Reshaping a minibinder for fructose PTS transporter subunit IIB

Target, fructose PTS transporter subunit IIB: MKIAAVSACTIGIAHTYLAQQKLEDAAKASGDSIKVETQGTIGIENALTQHDIEDADVVLLAVDIKIANESRFAGKKVVKVSTDTAIKSPRKLLSKLHEIVNK

Starting binder, 68 residues: SRELERLFIRFFRAFRRGESVEKIIRYFKENGVSLDDAIEMFRIMVENGGVSLREIKEFARAIAKVYP

Predicted structure:
Amino acid sequence: MKIAAVSACTIGIAHTYLAQQKLEDAAKASGDSIKVETQGTIGIENALTQHDIEDADVVLLAVDIKIANESRFAGKKVVKVSTDTAIKSPRKLLSKLHEIVNK
Amino acid sequence: SRELERLFIRFFRAFRRGESVEKIIRYFKENGVSLDDAIEMFRIMVENGGVSLREIKEFARAIAKVYP
Repeated sequence: MKIAAVSACTIGIAHTYLAQQKLEDAAKASGDSIKVETQGTIGIENALTQHDIEDADVVLLAVDIKIANESRFAGKKVVKVSTDTAIKSPRKLLSKLHEIVNK
Repeated sequence: SRELERLFIRFFRAFRRGESVEKIIRYFKENGVSLDDAIEMFRIMVENGGVSLREIKEFARAIAKVYP
């Protein structure tokens, strides 16, 4: 499964990067492909390209705030969760994505 | 708590001496620091400054590895 993801938290950047790392580790363990864009006070890093979005089976928004350029996900399957969910339950979250994609 | 604050100070000193971030985080887990407490300590460290973006990413990686 190919996942295009965004991680963005409120004040501070700790949750943003921790969520990114937890999601990347969980995807590696499950054999899934993931690219995680981060949005924070320093701007956007690891930005999803149009190709990344088009090629993705599902879009995951691990976000606590409104993110930049959300309209680019129009027409995709989008799942939205908090950064806390991605940090604490990354494997369960990926299992849910598999269910959604494989329906 | 006062015990958690004491561990944090000890952690920060070890970090400044160049000790492995992963080793320090494992010490936290071995001393009963929950994932919630580790996240809160990490958030406080970032908010108080004195750490680079590279160091912040190292901490995130270590927490993710130690608390799977």

The site is mostly helical, with the target's I13, A14, Y17 and L18 forming a nonpolar patch. The binder covers it with I39 and F42 from helix 3 and L53, I56, A60 and I63 from helix 4. At the rim, binder D36 forms a salt bridge with target K88, and binder K57 with target E45. All structures and binding verdicts here come from modelling, not measurement. Each step mutates the parent, the best binder so far.

The first step combines F12K, F42M, V46I and K57L. F12 is off the interface, F42 rests on target A14, V46 grazes I13 and A14, and K57 lies against Y17 while pairing with E45. The variant is predicted to bind worse and has no reliable placement. Leucine cannot form the salt bridge, which is one possible cause.

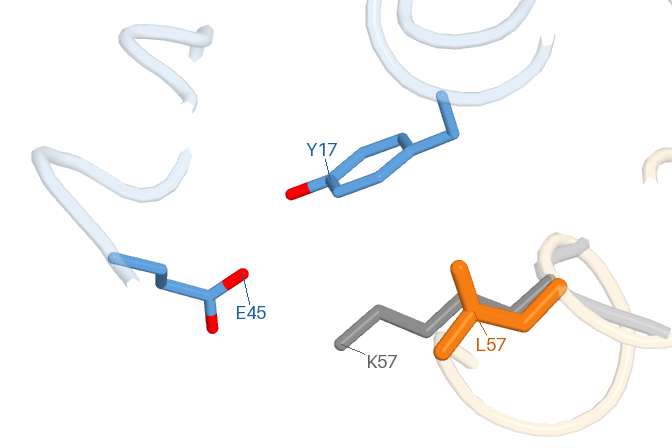
K57L near target Y17 and E45, with the old side chain gray, the new one orange and target residues blue. These views use one predicted model apiece and draw its polar contacts as dashes; the text follows the consensus of the predictions, so the two can differ.

Next come L35I, A60V and A64H. L35 brushes target K88, A60 sits against Y17 and L18, and A64 against Q21 and K22. This design underperforms in silico, its pose uncertain. Larger side chains in place of the alanines may hold helix 4 off the target.

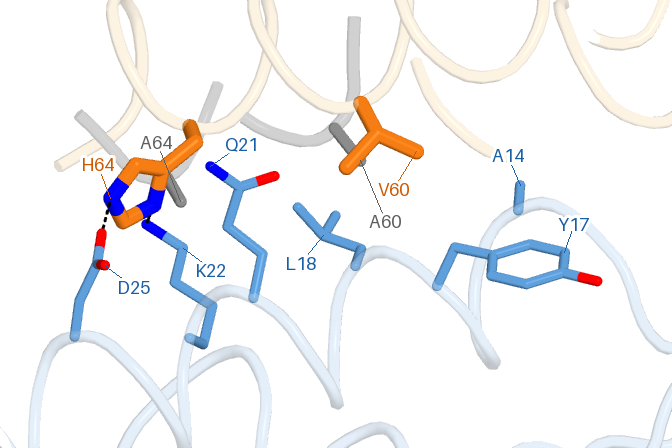
A64H and A60V beside target Y17, L18, Q21 and K22.

R43Q alone replaces a helix 3 arginine that skims target A14. The modelled interface improves, and this becomes the parent. Q43 lightly touches target I11, G12, A14 and H15. A shorter, neutral amide plausibly fits better where the target's loop enters a helix, since exposed backbone NH groups there tend to disfavor positive charge.

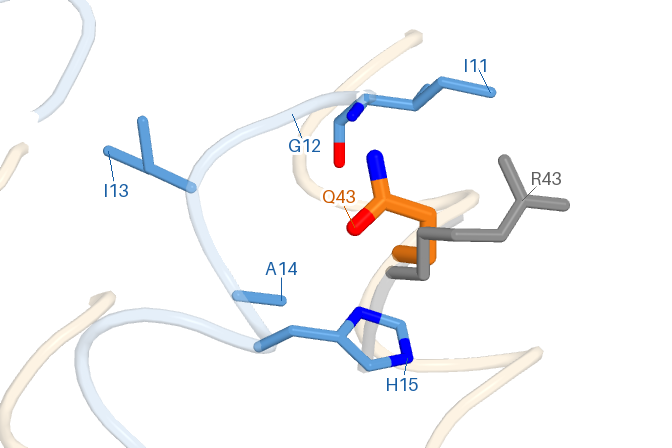
R43Q with target I11, G12, I13, A14 and H15.

Step 4 joins E5R and R10E, both away from the target, to F42M, over target A14. Predicted binding is about unchanged, so the parent stays. M42 still covers A14, and binder A60 gains contact with target L18. Methionine seems an adequate nonpolar substitute.

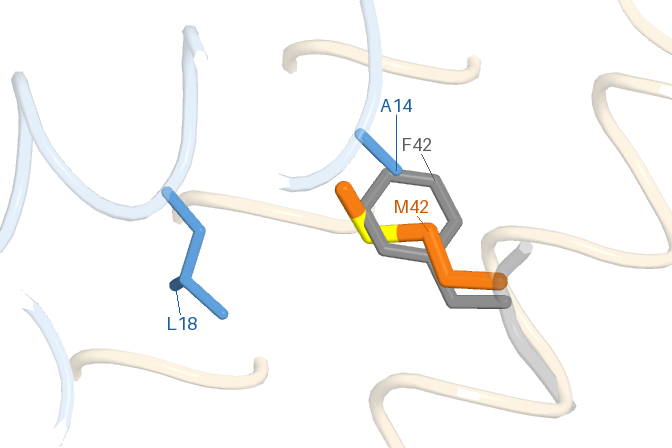
F42M near target A14 and L18.

I9R, V46I and V51L follow. Of the old residues only V46 meets the target, at I13. The variant outperforms the parent in silico, and all three are kept. I46 reaches both I13 and A14, while binder Q43 now nestles against A14 and hydrogen bonds to its backbone. Isoleucine's extra carbon probably fills a gap, though its effect is not isolated.

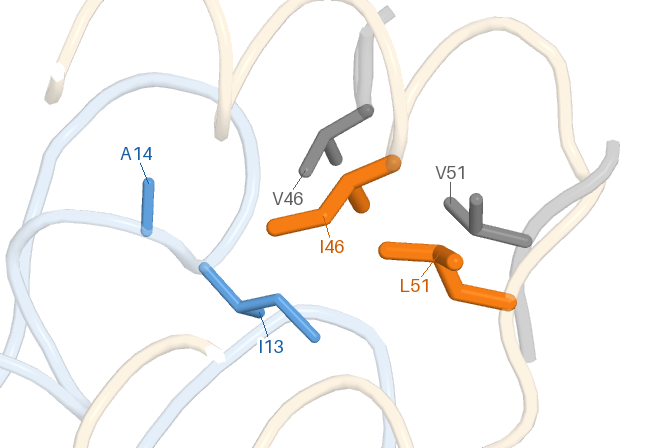
V46I and V51L with target I13 and A14.

Step 6 makes V21A, F42W and I63V. V21 has no lasting target contact, F42 covers target A14, and I63 leans on L18. The design is predicted to bind better and becomes the parent. W42 spans A14 and L18, and V63 still reaches L18. The broader ring is a likely contributor, burying more of the nonpolar patch.

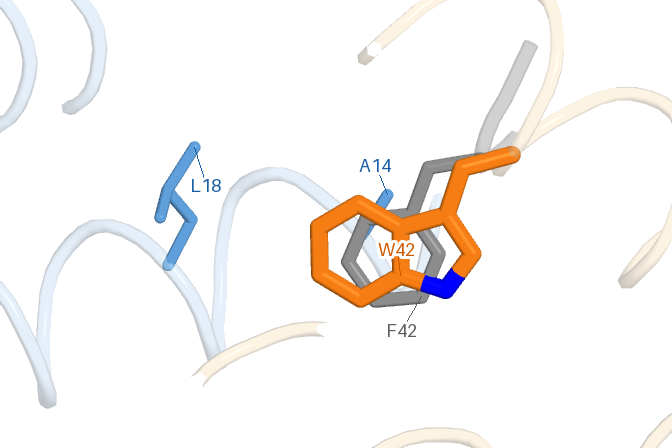
F42W with target A14 and L18.

L35F, L53I, Y67F and P68Y come together. L35 grazes target L18 and I87, L53 contacts Y17, I42 and E45, Y67 makes a backbone hydrogen bond to K22, and P68 brushes K22. The modelled interface deteriorates sharply, leaving no dependable pose. Added bulk at the rim or altered branching at 53 could be responsible.

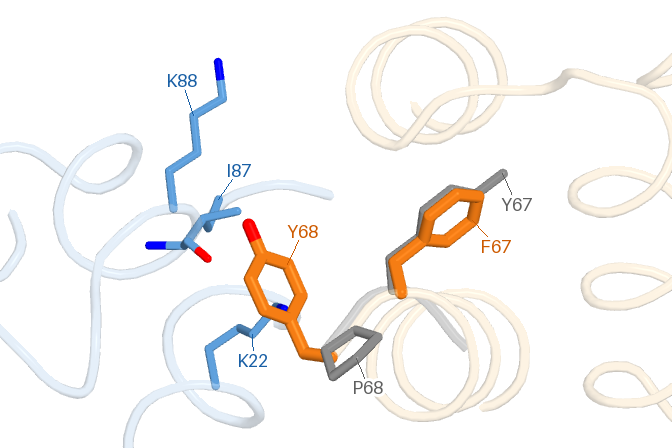
P68Y and Y67F laid onto the earlier design's pose, near target K22, I87 and K88.

Step 8 tries W42I, Q43R and K57Y. W42 covers target A14 and L18, Q43 hydrogen bonds to the backbone of I13 and A14, and K57 lies along Y17. Predicted binding is far worse, and the model cannot settle on a placement. Removing the ring and the amide together probably undoes helix 3's fit, and arginine has already lost to glutamine at 43.

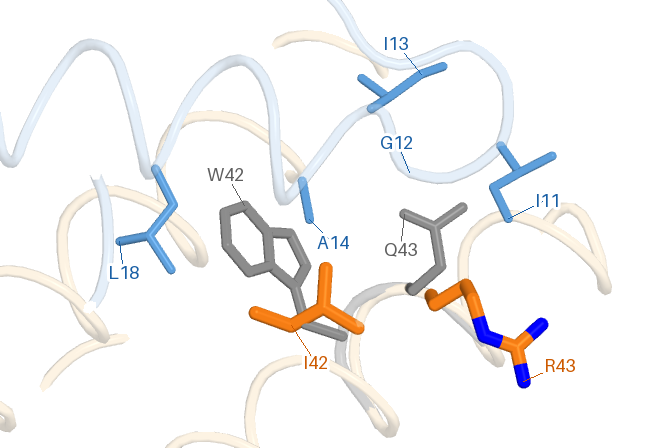
Q43R and W42I with target G12, I13, A14 and L18.

Q43H, I46T and L53N change the backbone-binding glutamine, the isoleucine on target I13 and A14, and the leucine on Y17, I42 and E45. The variant underperforms badly in silico. H43 keeps the hydrogen bond to A14 but not to I13, T46 loses A14, and N53 retains only I42. Binder K57 shifts from Y17 to I42, and binder I39 leaves H15. Small polar side chains likely cover this surface poorly.

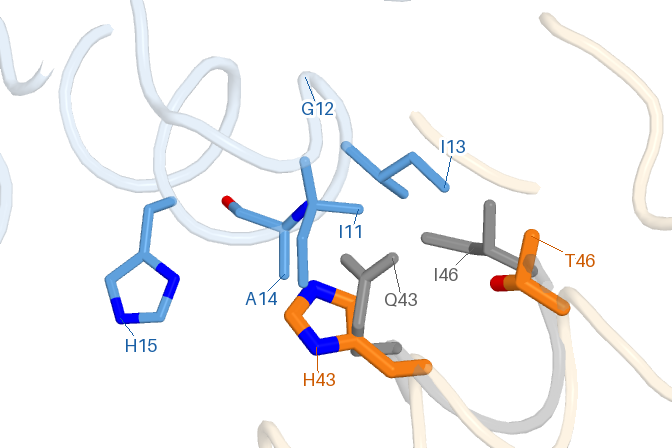
Q43H and I46T with target I11, I13, A14 and H15.

Step 10 introduces E5Q, F12K, R17A and E58Q, at positions without persistent target contact. The result is predicted to bind better and is carried forward. The new residues also stay clear of the target, so contacts do not explain the gain.

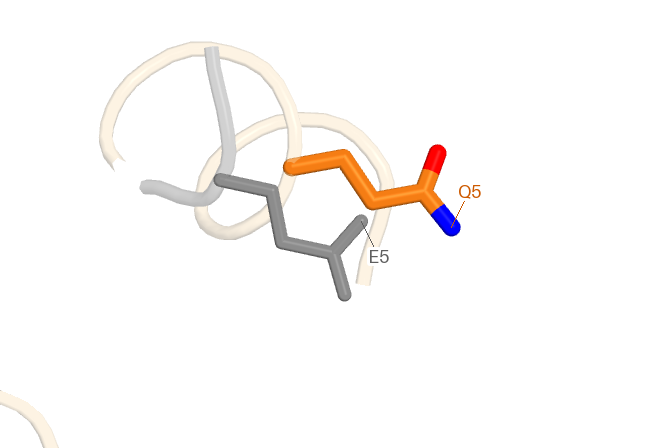
E5Q, with no target residue close enough to draw.

E3F, Q5R, A14M and A17R all alter the binder's helix 1, away from the site. The design performs about like the parent in silico and is set aside. None of the replacements engages the target.

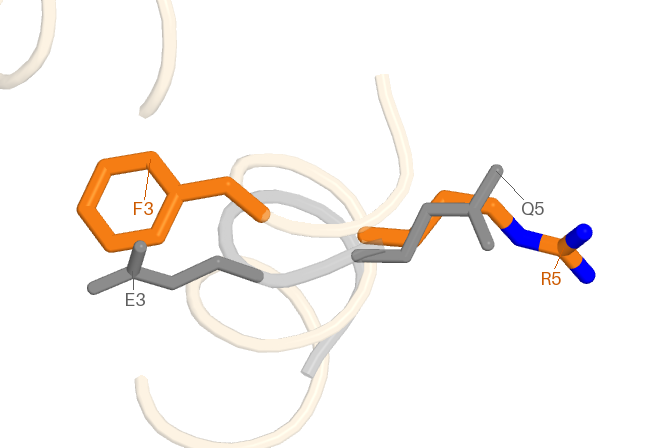
E3F and Q5R, with no target residue near enough to show.

Step 12 makes L35Q, Q43V, I46Y and A64E. L35 skims target L18, I87 and K88, Q43 and I46 hold I13 and A14, and A64 faces Q21 and K22. The modelled interface deteriorates severely, with no trustworthy pose. Valine cannot make the side-chain hydrogen bonds of Q43, and tyrosine or glutamate may crowd a close fit.

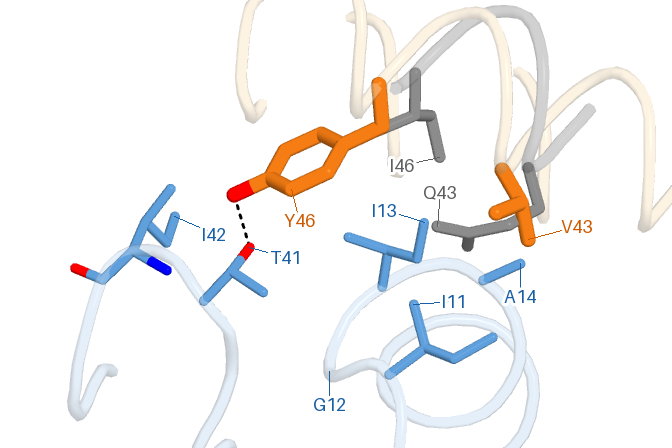
Q43V and I46Y near target G12, I13, A14 and I42.

I39M, E47R and L53F are next. I39 rests on target L18, E47 grazes I11, and L53 contacts Y17 and I42. This variant is predicted to bind much worse. M39 spreads to A14 and H15 and F53 to E45, but R47 loses I11 and binder K57 loses its salt bridge with E45. The phenyl ring may disturb that pair; wider contact evidently does not ensure a better fit.

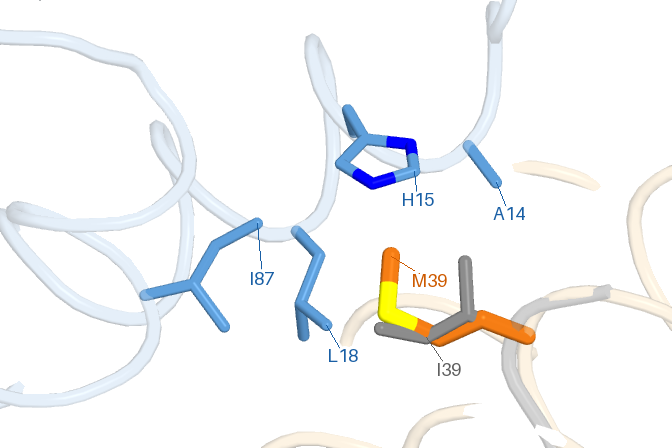
I39M with target A14, H15, L18 and I87.

Step 14 combines I46V, E47D, A60L and Y67H. I46 covers target I13 and A14, E47 brushes I11, A60 sits against Y17, and Y67 bonds through backbone to K22. It underperforms heavily in silico, and its placement is unresolved. Leucine may be too large at 60, echoing the valine in step 2, though neither is tested alone.

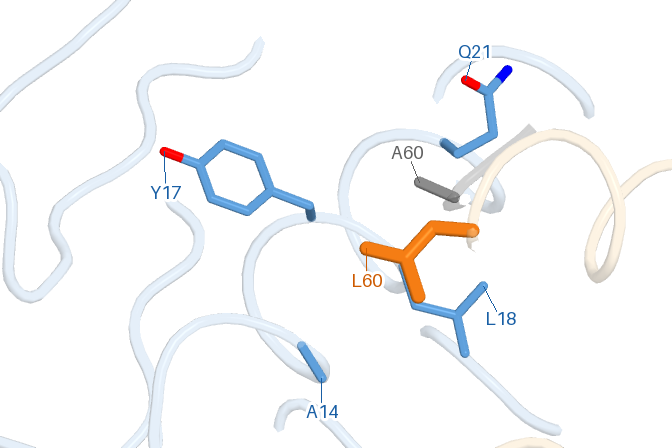
A60L among target A14, Y17, L18 and Q21.

L35I, Q43N and I46V are conservative changes to the leucine near target L18, I87 and K88 and the pair holding I13 and A14. The modelled interface deteriorates greatly. I35 grazes only I87, N43 keeps just the hydrogen bond to A14, and V46 touches only I13. Being a carbon shorter, asparagine and valine apparently lack the reach.

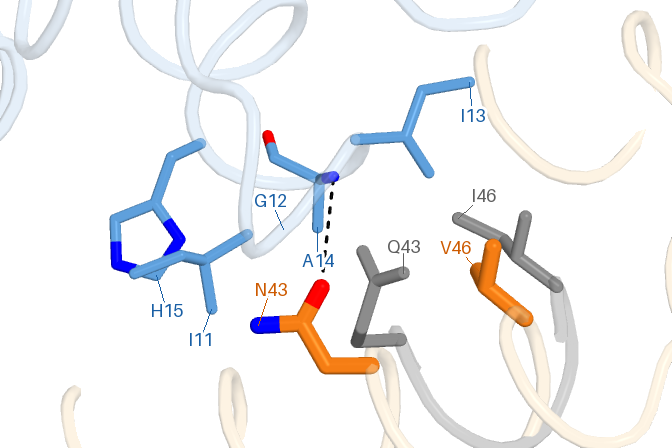
Q43N and I46V with target G12, I13 and A14.

Step 16 makes L53I, R61S, A64G and P68E. L53 meets target Y17 and I42, R61 lies on Q21, A64 on Q21 and K22, and P68 skims K22. The design is predicted to bind far worse and finds no convincing pose. Serine and glycine offer less contact surface and may weaken helix 4; L53I, shared with step 7, is also suspect.

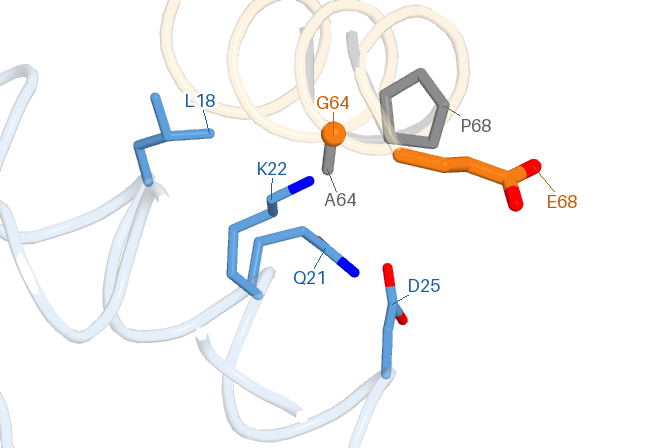
A64G and P68E near target L18, Q21, K22 and D25.

I39Y alone changes the isoleucine resting on target L18. In silico it underperforms by a wide margin, with no reliable placement. The loss belongs to this mutation, probably because a rigid, hydroxyl-bearing ring does not fit the space.

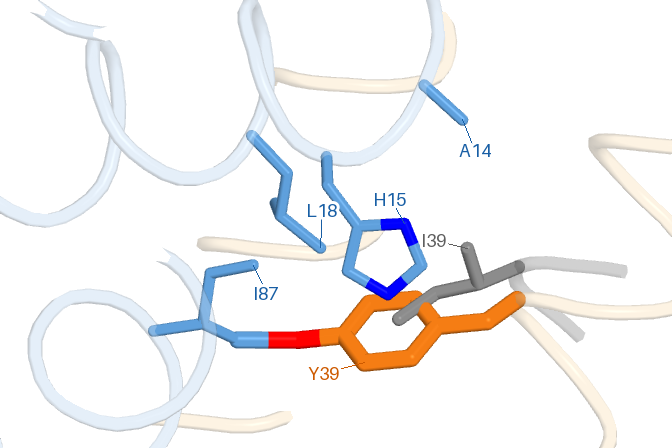
I39Y with target A14, H15, L18 and I87.

Step 18 brings E3F, F11M, N31Q and M41L, at positions with no sustained target contact. The modelled interface improves, and all four are kept. None of the new residues engages the target either, so any effect is presumably indirect, perhaps through the binder's own fold.

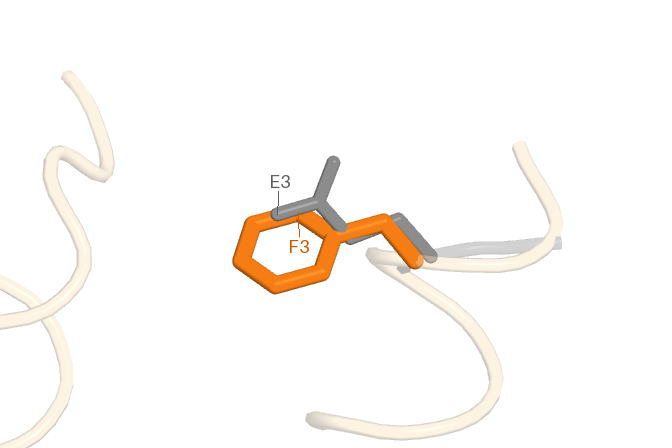
E3F, with no target residue close enough to draw.

The best design carries the mutations of steps 3, 5, 6, 10 and 18. It has a confidently modelled interface and is predicted to bind far better than the start.

Final binder: SRFLQRLFRRMKRAFRAGESAEKIIRYFKEQGVSLDDAIELWQIMIENGGLSLREIKQFARAVAKVYP

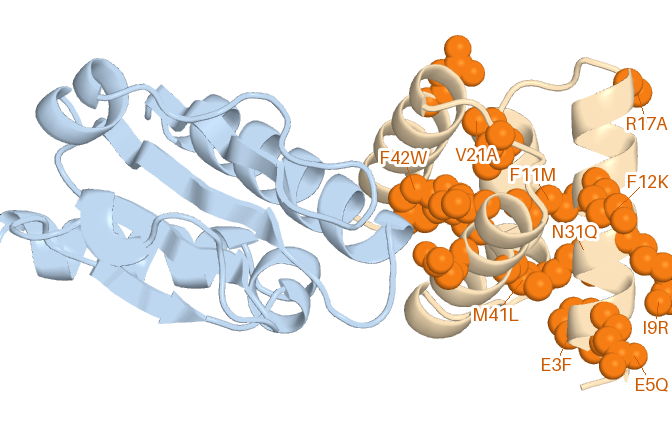
The final complex, target pale blue and binder pale orange, with side chains that differ from the start as orange spheres.

The predictions favor a close nonpolar fit over target I13, A14, Y17 and L18. On the binder's helix 3, that means isoleucine at 39, a large hydrophobe such as tryptophan at 42, and isoleucine at 46. Glutamine at 43 has the length and neutrality to bond to the backbone of target I13 and A14. On helix 4, they favor L53 and I56 against target Y17, V63 against L18, and small alanines at 60 and 64. At the rim, the best design retains binder K57 with target E45, R61 on Q21, the Y67 backbone bond to K22, and D36 with K88, although D36 also lies near the like-charged target D84.

The clearest things to avoid are tyrosine at 39 and arginine at 43, each compared in isolation. Shorter residues at 43 and 46, replacements for L53 or K57, and bulk at 60 or 64 also accompany predicted losses, but only in combinations, so those warnings are less certain.